Interviewer: What surface of the target does the binder cover?

Designer: Two helices and their neighbouring loops on a response regulator from Desulfovibrionales, a patch mixing hydrophobic and charged side chains. Every structure and binding effect here is computed, not measured.

Interviewer: The target's sequence is: MDAINVLLIDDEEAFVTTLQERLELRGLNARVALDGRTGLQMIEADPPDVVVLDLRMPGISGTDVLRRIRAQWPGMPVIMLSGHGSDQDFESCMNLGASVYHKKPLDIAVLLESILSVVQGPVPTL

The starting nanobody is: EVQLVESGGGLVQAGGSLRLSCAASGFTVSNYLMDWYRQAPGKQRVVVASIGPLGWTLYSNSVKGRFTISRDNAKNTVYLQMNSLKPEDTAVYYCAAEEPDPIPLGKYYWGQGTQVTVSS

Computed backbone of the complex, before any changes:
């Protein structure tokens, strides 16, 4: 079984670089885009198995990126991350077709569970 | 102080089984992301298996179906059951733990390692 390919789209370089390292420690392939436009270009060039997408970014917002992903790659799972999770932000992301929505700060174990769930389906408990 | 102490390594014939233990102190294993890694001679350290706080598991392709990670919360211990062992499984096996603190602040802890040698 090939390693899971994750694209991380998040403008907070220290956060996303650390997240990339922690995912790669567990055998996932993680690529990073520091803005929405770069993220969309990377999806077009080499589609990932899952996108982890920051809600608040300068330029193209997370909801704009999500809308474009849903229009162009309707089967691609998208996990949203938000530092200021209002009920309206949650509803908007879920209505646009986000697979999962998480508030920051976030433990790596929670994110890994979500990635495994959206790519492989519900994981067995031990 | 956080400590991870691996045990259960040794010499085993190909096709055999071995169970590694990682006894933890200074934290509760069910709250942490717990991993087993291995380092073969001349190779880099690579992940073997992981178990998350909610019980999900992740295995490298080379061990999937043969190895099982588990934990015993009462003993604060994580296990790696290794079945159908191959000479390629020969390595030093390390237990590791990642704090549940938010990224990027969480610390990562390593044990001292236990040697597993699989003879043909």
């Amino acid at each position: 079984m090939d390693a899971i390919n994750v694209l991380l789209i998040d403008d907070e370089e220290a956060f996303v670089t650390t997240l990339q390292e922690r995912l790669e420690l567990r055998g996932l392939n993680a690529r990073v885009a520091l803005d929405g436009r770069t993220g969309l270009q990377m999806i077009e060039a080499d589609p990932p198995d899952v996108v982890v997408l920051d809600l608040r970014m300068p330029g193209i917002s997370g909801t704009d990126v999500l809308r474009r992903i849903r229009a162009q790659w309707p089967g691609m799972p998208v996990i949203m991350l938000s530092g200021h999770g209002s009920d309206q932000d949650f509803e908007s992301c879920m209505n646009l077709g986000a697979s999962v929505y998480h508030k920051k700060p976030l433990d790596i174990a929670v994110l890994l569970e979500s990635i495994l769930s959206v790519v492989q389906g519900p994981v067995p408990t031990l | 102080e956080v400590q991870l102490v691996e045990s259960g390594g040794g010499l085993v014939q190909a096709g055999g089984s071995l169970r590694l233990s990682c006894a933890a102190s200074g934290f509760t294993v069910s709250n942490y992301l717990m991993d087993w890694y291995r380092q073969a001679p001349g190779k880099q350290r690579v992940v073997v298996a992981s178990i998350g706080p909610l019980g999900w598991t992740l295995y490298s392709n080379s061990v999937k179906g043969r190895f099982t990670i588990s934990r015993d919360n009462a003993k604060n211990t994580v296990y790696l059951q290794m079945n159908s062992l191959k000479p390629e499984d020969t390595a030093v096996y390390y237990c590791a733990a990642e704090e549940p603190d938010p990224i990027p602040l969480g610390k990562y802890y390593w044990g001292q390692g236990t040697q597993v040698t699989v003879s043909s």

Both are numbered sequentially, without antibody numbering. Is the binder swap I103→Y, in CDR3, harmful or helpful?

Designer: Neither, by prediction, so the start remains the running best. Neither design can be placed reliably on the target, so contacts explain nothing here.

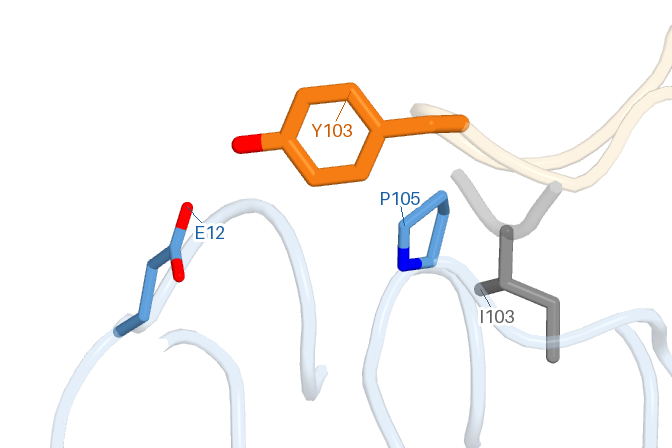
I103→Y near target E12 and P105, old binder overlaid on the new pose, with the old side chain gray, the new orange and target residues blue. Throughout, dashed lines are the polar contacts of just the one model drawn; the text counts only contacts that most of the models share.

Interviewer: Is L33→V with D35→R, in CDR1, an improvement or a regression?

Designer: A predicted regression. It shortens a hydrophobic side chain and reverses a charge, but with no dependable pose, the cause is unclear.

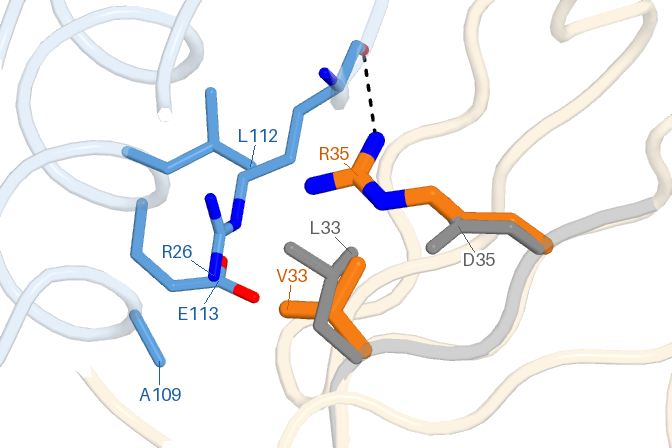
L33→V and D35→R near target R26, A109, L112 and E113, old binder overlaid on the new pose.

Interviewer: Which way does binding move with P100→I in CDR3?

Designer: Downward, in the prediction. Removing proline may loosen the loop, though the placement remains uncertain.

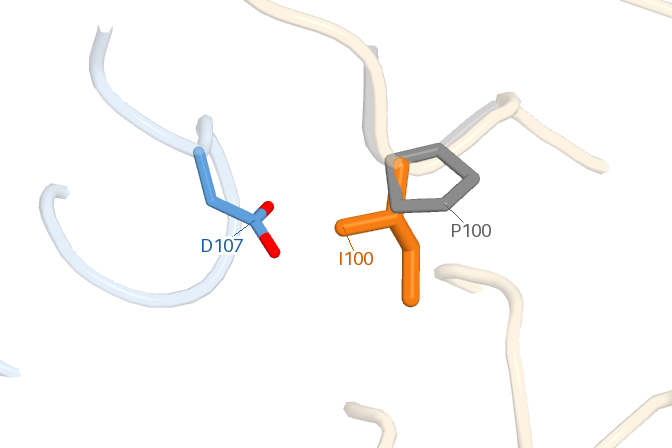
P100→I near target D107.

Interviewer: Does D35→W help or harm?

Designer: It is predicted to harm. A bulky ring replaces a small acid, again without trustworthy contacts to interpret.

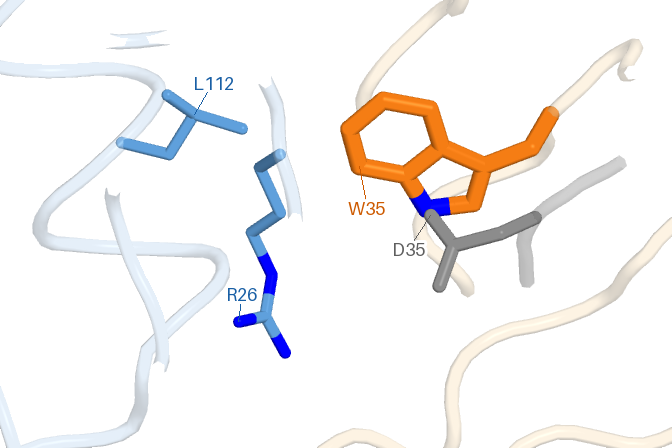
D35→W near target R26 and L112.

Interviewer: Is L58→M in CDR2, with P100→L, a step forward or back?

Designer: Back, as computed, and the pose is still unresolved. Both candidates replacing P100 fare worse, though methionine could share the blame here.

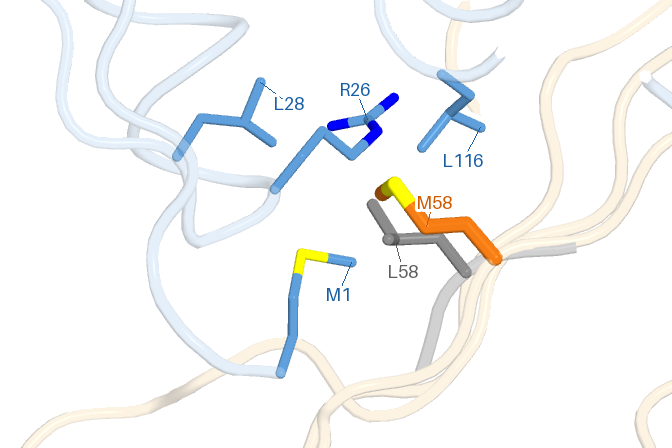
L58→M near target M1, R26, L28 and L116.

Interviewer: Where does D101→G, in CDR3, take binding?

Designer: Upward, by prediction, making this the running best. The binder now has a credible pose, with G101's backbone hydrogen-bonding to target D107. Removing aspartate plausibly ends repulsion between two acids and lets the loop approach.

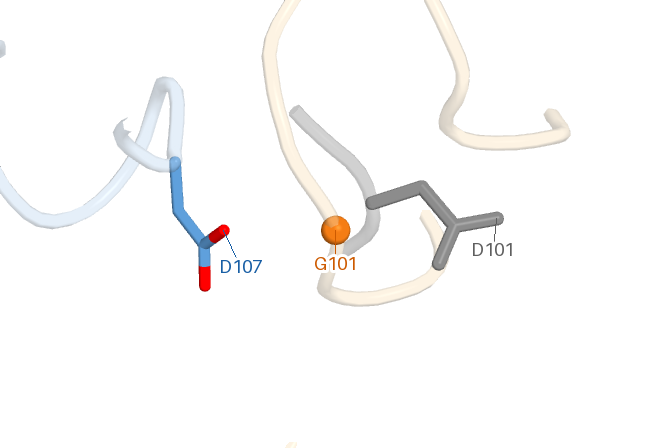
D101→G near target D107.

Interviewer: Is S50→D with L54→K, in CDR2, harmful or helpful?

Designer: Harmful, the prediction suggests. Position 50 only grazes target R26 either way. Lysine keeps leucine's contact with target E113 and adds a salt bridge, so the contacts don't explain the loss. An extra charge pair guarantees nothing.

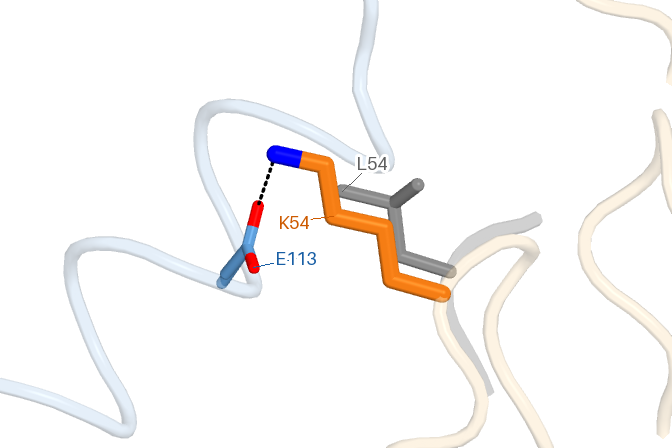
L54→K near target E113.

Interviewer: Is E98→Y, in CDR3, an improvement or a regression?

Designer: A large predicted regression. E98 lies against target R22 and I108 and forms salt bridges with R22 and R26. With tyrosine the pose becomes uncertain, probably because a neutral ring cannot balance those arginines.

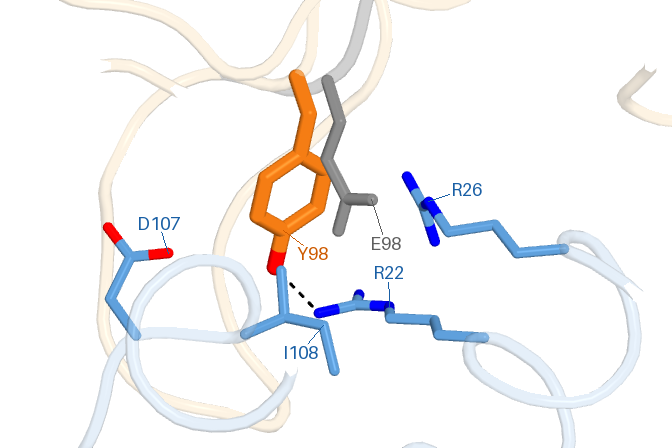
E98→Y near target R22, R26, D107 and I108.

Interviewer: What is the direction for L54→S with L58→I?

Designer: Upward, as modelled, and both swaps carry forward. Serine hydrogen-bonds to target E113, where leucine merely rested. Position 58 shifts from target R26 to the hydrophobic L116, and binder W56 gains contact with target A109. This pair alone cannot tell us which swap matters.

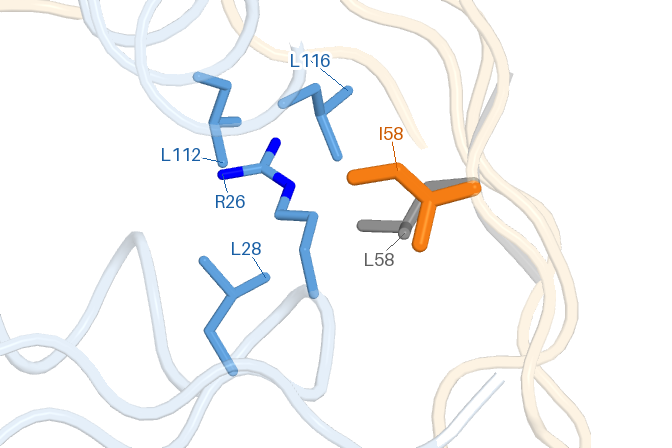
L58→I near target R26, L28, L112 and L116.

Interviewer: Does W56→R in CDR2, with I103→S, help or harm?

Designer: It harms predicted binding severely, leaving no reliable pose. In the running best, W56 covers target A109, L112, E113 and L116. Binder I103 nestles against target F15, T18, L19, D107 and I108, with a backbone hydrogen bond to L106. Polar replacements probably undo two largely hydrophobic anchors at once.

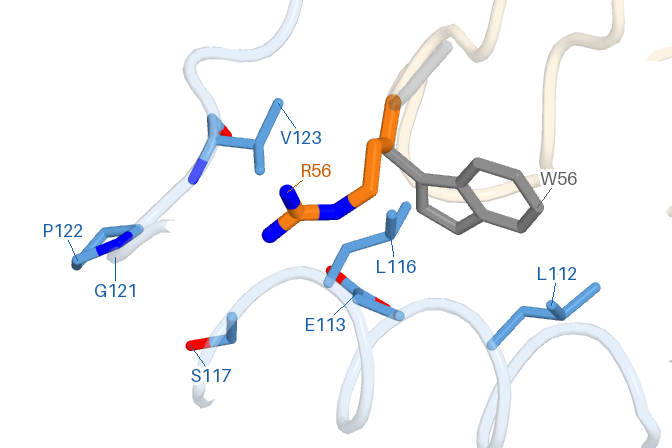
W56→R overlaid on the earlier pose, near target L112, E113, L116 and V123.

Interviewer: Is L33→N with W56→S an advance or a setback?

Designer: A major predicted setback, with the placement again uncertain. Binder L33 normally leans on target R26, and serine has none of tryptophan's broad surface. Either swap could be responsible.

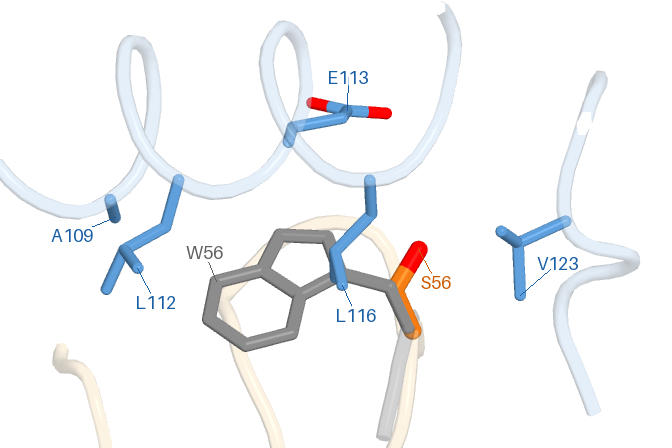
W56→S overlaid on the earlier pose, near target A109, L112, E113, L116 and V123.

Interviewer: Which way does binding go with I58→L and, in CDR3, P102→G?

Designer: Up, by prediction, giving a new running best. Leucine returns to 58 and only brushes target R26, L28 and L116, while glycine gives up proline's contact with target P105. Binder L33 and W56 gain packing and a hydrogen bond, respectively, with target A109, and binder P104 reaches target F15. Meanwhile G101 loses its bond to target D107, and I103 leaves target F15 and T18. A more flexible loop may let the interface resettle, but these mixed changes offer no clear cause.

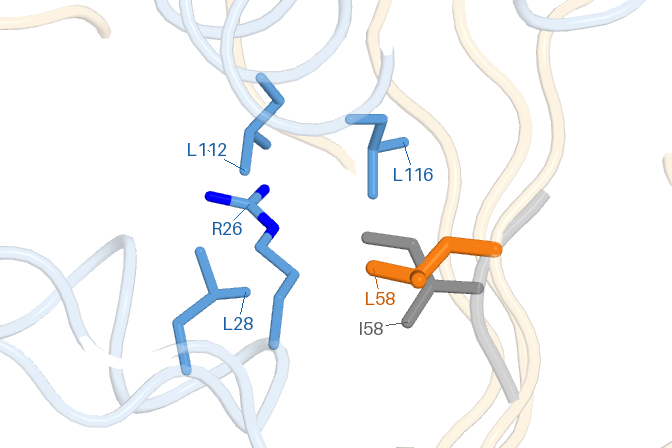
I58→L near target R26, L28, L112 and L116.

Interviewer: Is L105→P, in the binder's CDR3, harmful or helpful?

Designer: Helpful, as computed, and it is kept. Leucine touches target F15, T18, L19, R22 and L106, whereas proline touches only R22. However, G101 regains its backbone bond to target D107, G102 gains one to target R22, and L58 settles against target L28. Binder L33, Y37 and V47 lose contacts with target A109, L25 and R26, respectively. Proline may hold the loop in a shape whose hydrogen bonds outweigh those losses.

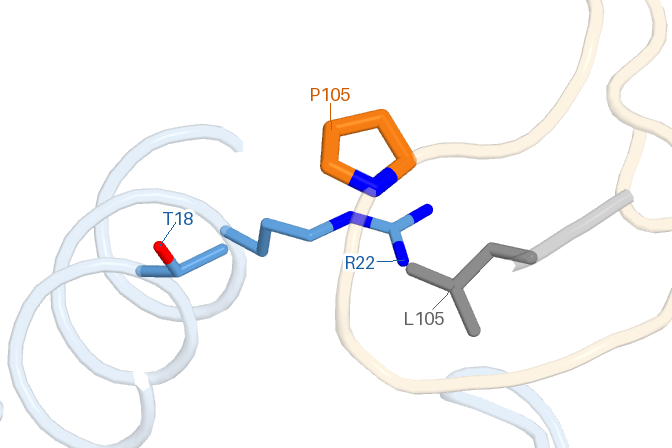
L105→P near target T18 and R22, old binder overlaid on the new pose.

Interviewer: Is S54→L an improvement or a regression?

Designer: A predicted regression. Leucine still touches target E113 but cannot replace serine's hydrogen bond. This isolates position 54 and suggests that a small hydroxyl suits the acid better.

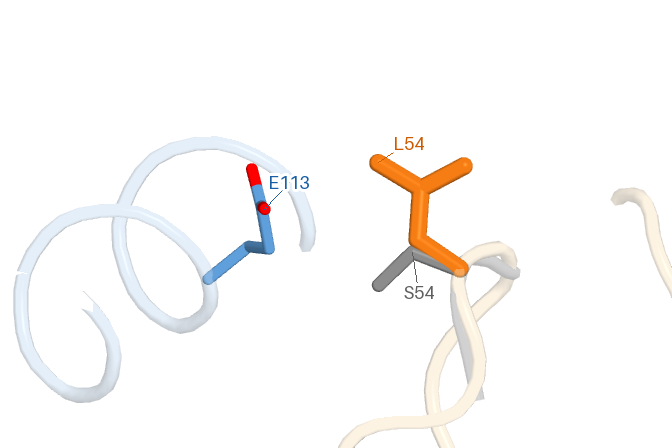
S54→L near target E113.

Interviewer: Where does S54→Y with G102→K send binding?

Designer: Sharply downward, in the prediction. Tyrosine only skims target V110 and E113, and lysine skims target L106. The hydrogen bond to E113 disappears, as do those from binder positions 102 and 103 to target R22. Binder L58 slips from target L28 and L116 onto R26, and renewed contacts from binder Y37 and V47 apparently cannot compensate.

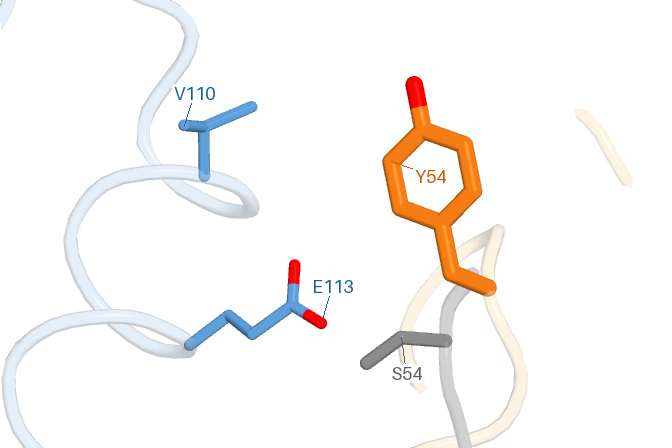
S54→Y near target V110 and E113.

Interviewer: Does G102→A alone help or harm?

Designer: It greatly harms predicted binding. Alanine makes slight contact with target P105 and L106, and both backbone bonds to target R22 vanish. One methyl group suffices, suggesting that this loop shape needs glycine's small size or backbone freedom. Proline and lysine here also lack glycine's bond.

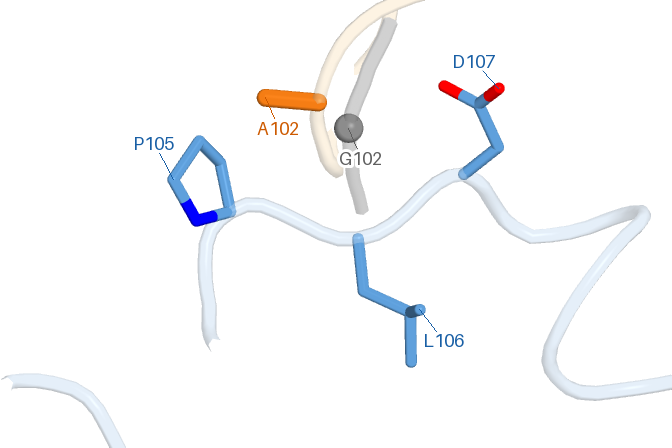
G102→A near target P105, L106 and D107.

Interviewer: Is W56→G, with E99→K in CDR3, a step forward or back?

Designer: A long step back, as modelled, with no dependable pose. Glycine removes a ring that spans target A109, L112, E113, L116 and V123 and hydrogen-bonds to A109's backbone. E99 scarcely reaches target D107, so losing tryptophan is the likelier cause, though the charge reversal may contribute.

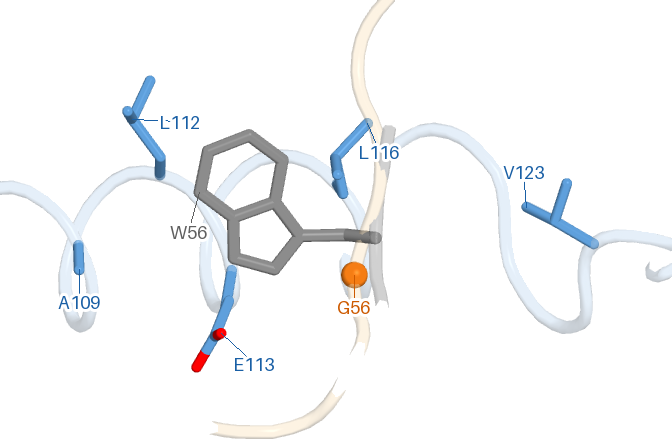
W56→G near target A109, L112, E113, L116 and V123.

Interviewer: Which candidate ranks highest overall?

Designer: The one carrying L54→S, D101→G, P102→G and L105→P. It has a confidently modelled interface and is predicted to bind far better than the start. Its sequence is: EVQLVESGGGLVQAGGSLRLSCAASGFTVSNYLMDWYRQAPGKQRVVVASIGPSGWTLYSNSVKGRFTISRDNAKNTVYLQMNSLKPEDTAVYYCAAEEPGGIPPGKYYWGQGTQVTVSS

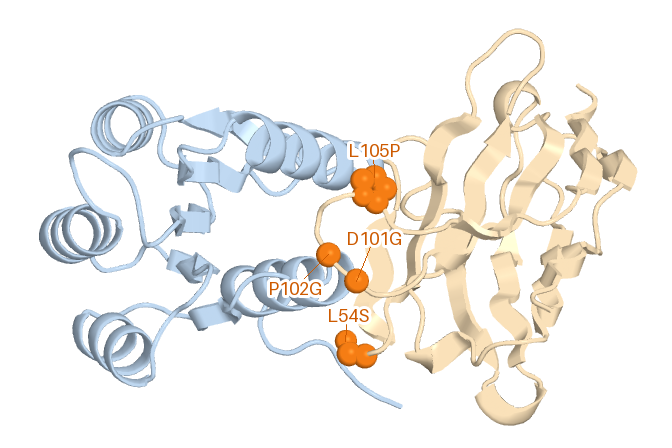
The final complex, target pale blue and binder pale orange, with side chains that differ from the start as orange spheres.

Interviewer: What does this target want from a binder?

Designer: The predictions favor two hydrophobic anchors: a broad aromatic, W56, on the target helix bearing L112 and L116, and an aliphatic, I103, against target F15, L19 and I108. Binder L33, P53, L58 and framework V47 add surrounding packing.

They also favor acids facing the target's arginines, E98 at R22 and D35 at R26, and a small hydrogen-bond donor, S54, facing target E113. In CDR3, glycines at 101 and 102, with proline at 105, appear to bring the backbone within bonding reach of target D107 and R22.

They argue against an acid at 101, any side chain at 102, bulk at 54, and aromatics replacing the acids at 35 or 98. Keeping P100 and W56 also looks prudent, although W56 is only ever replaced alongside another swap.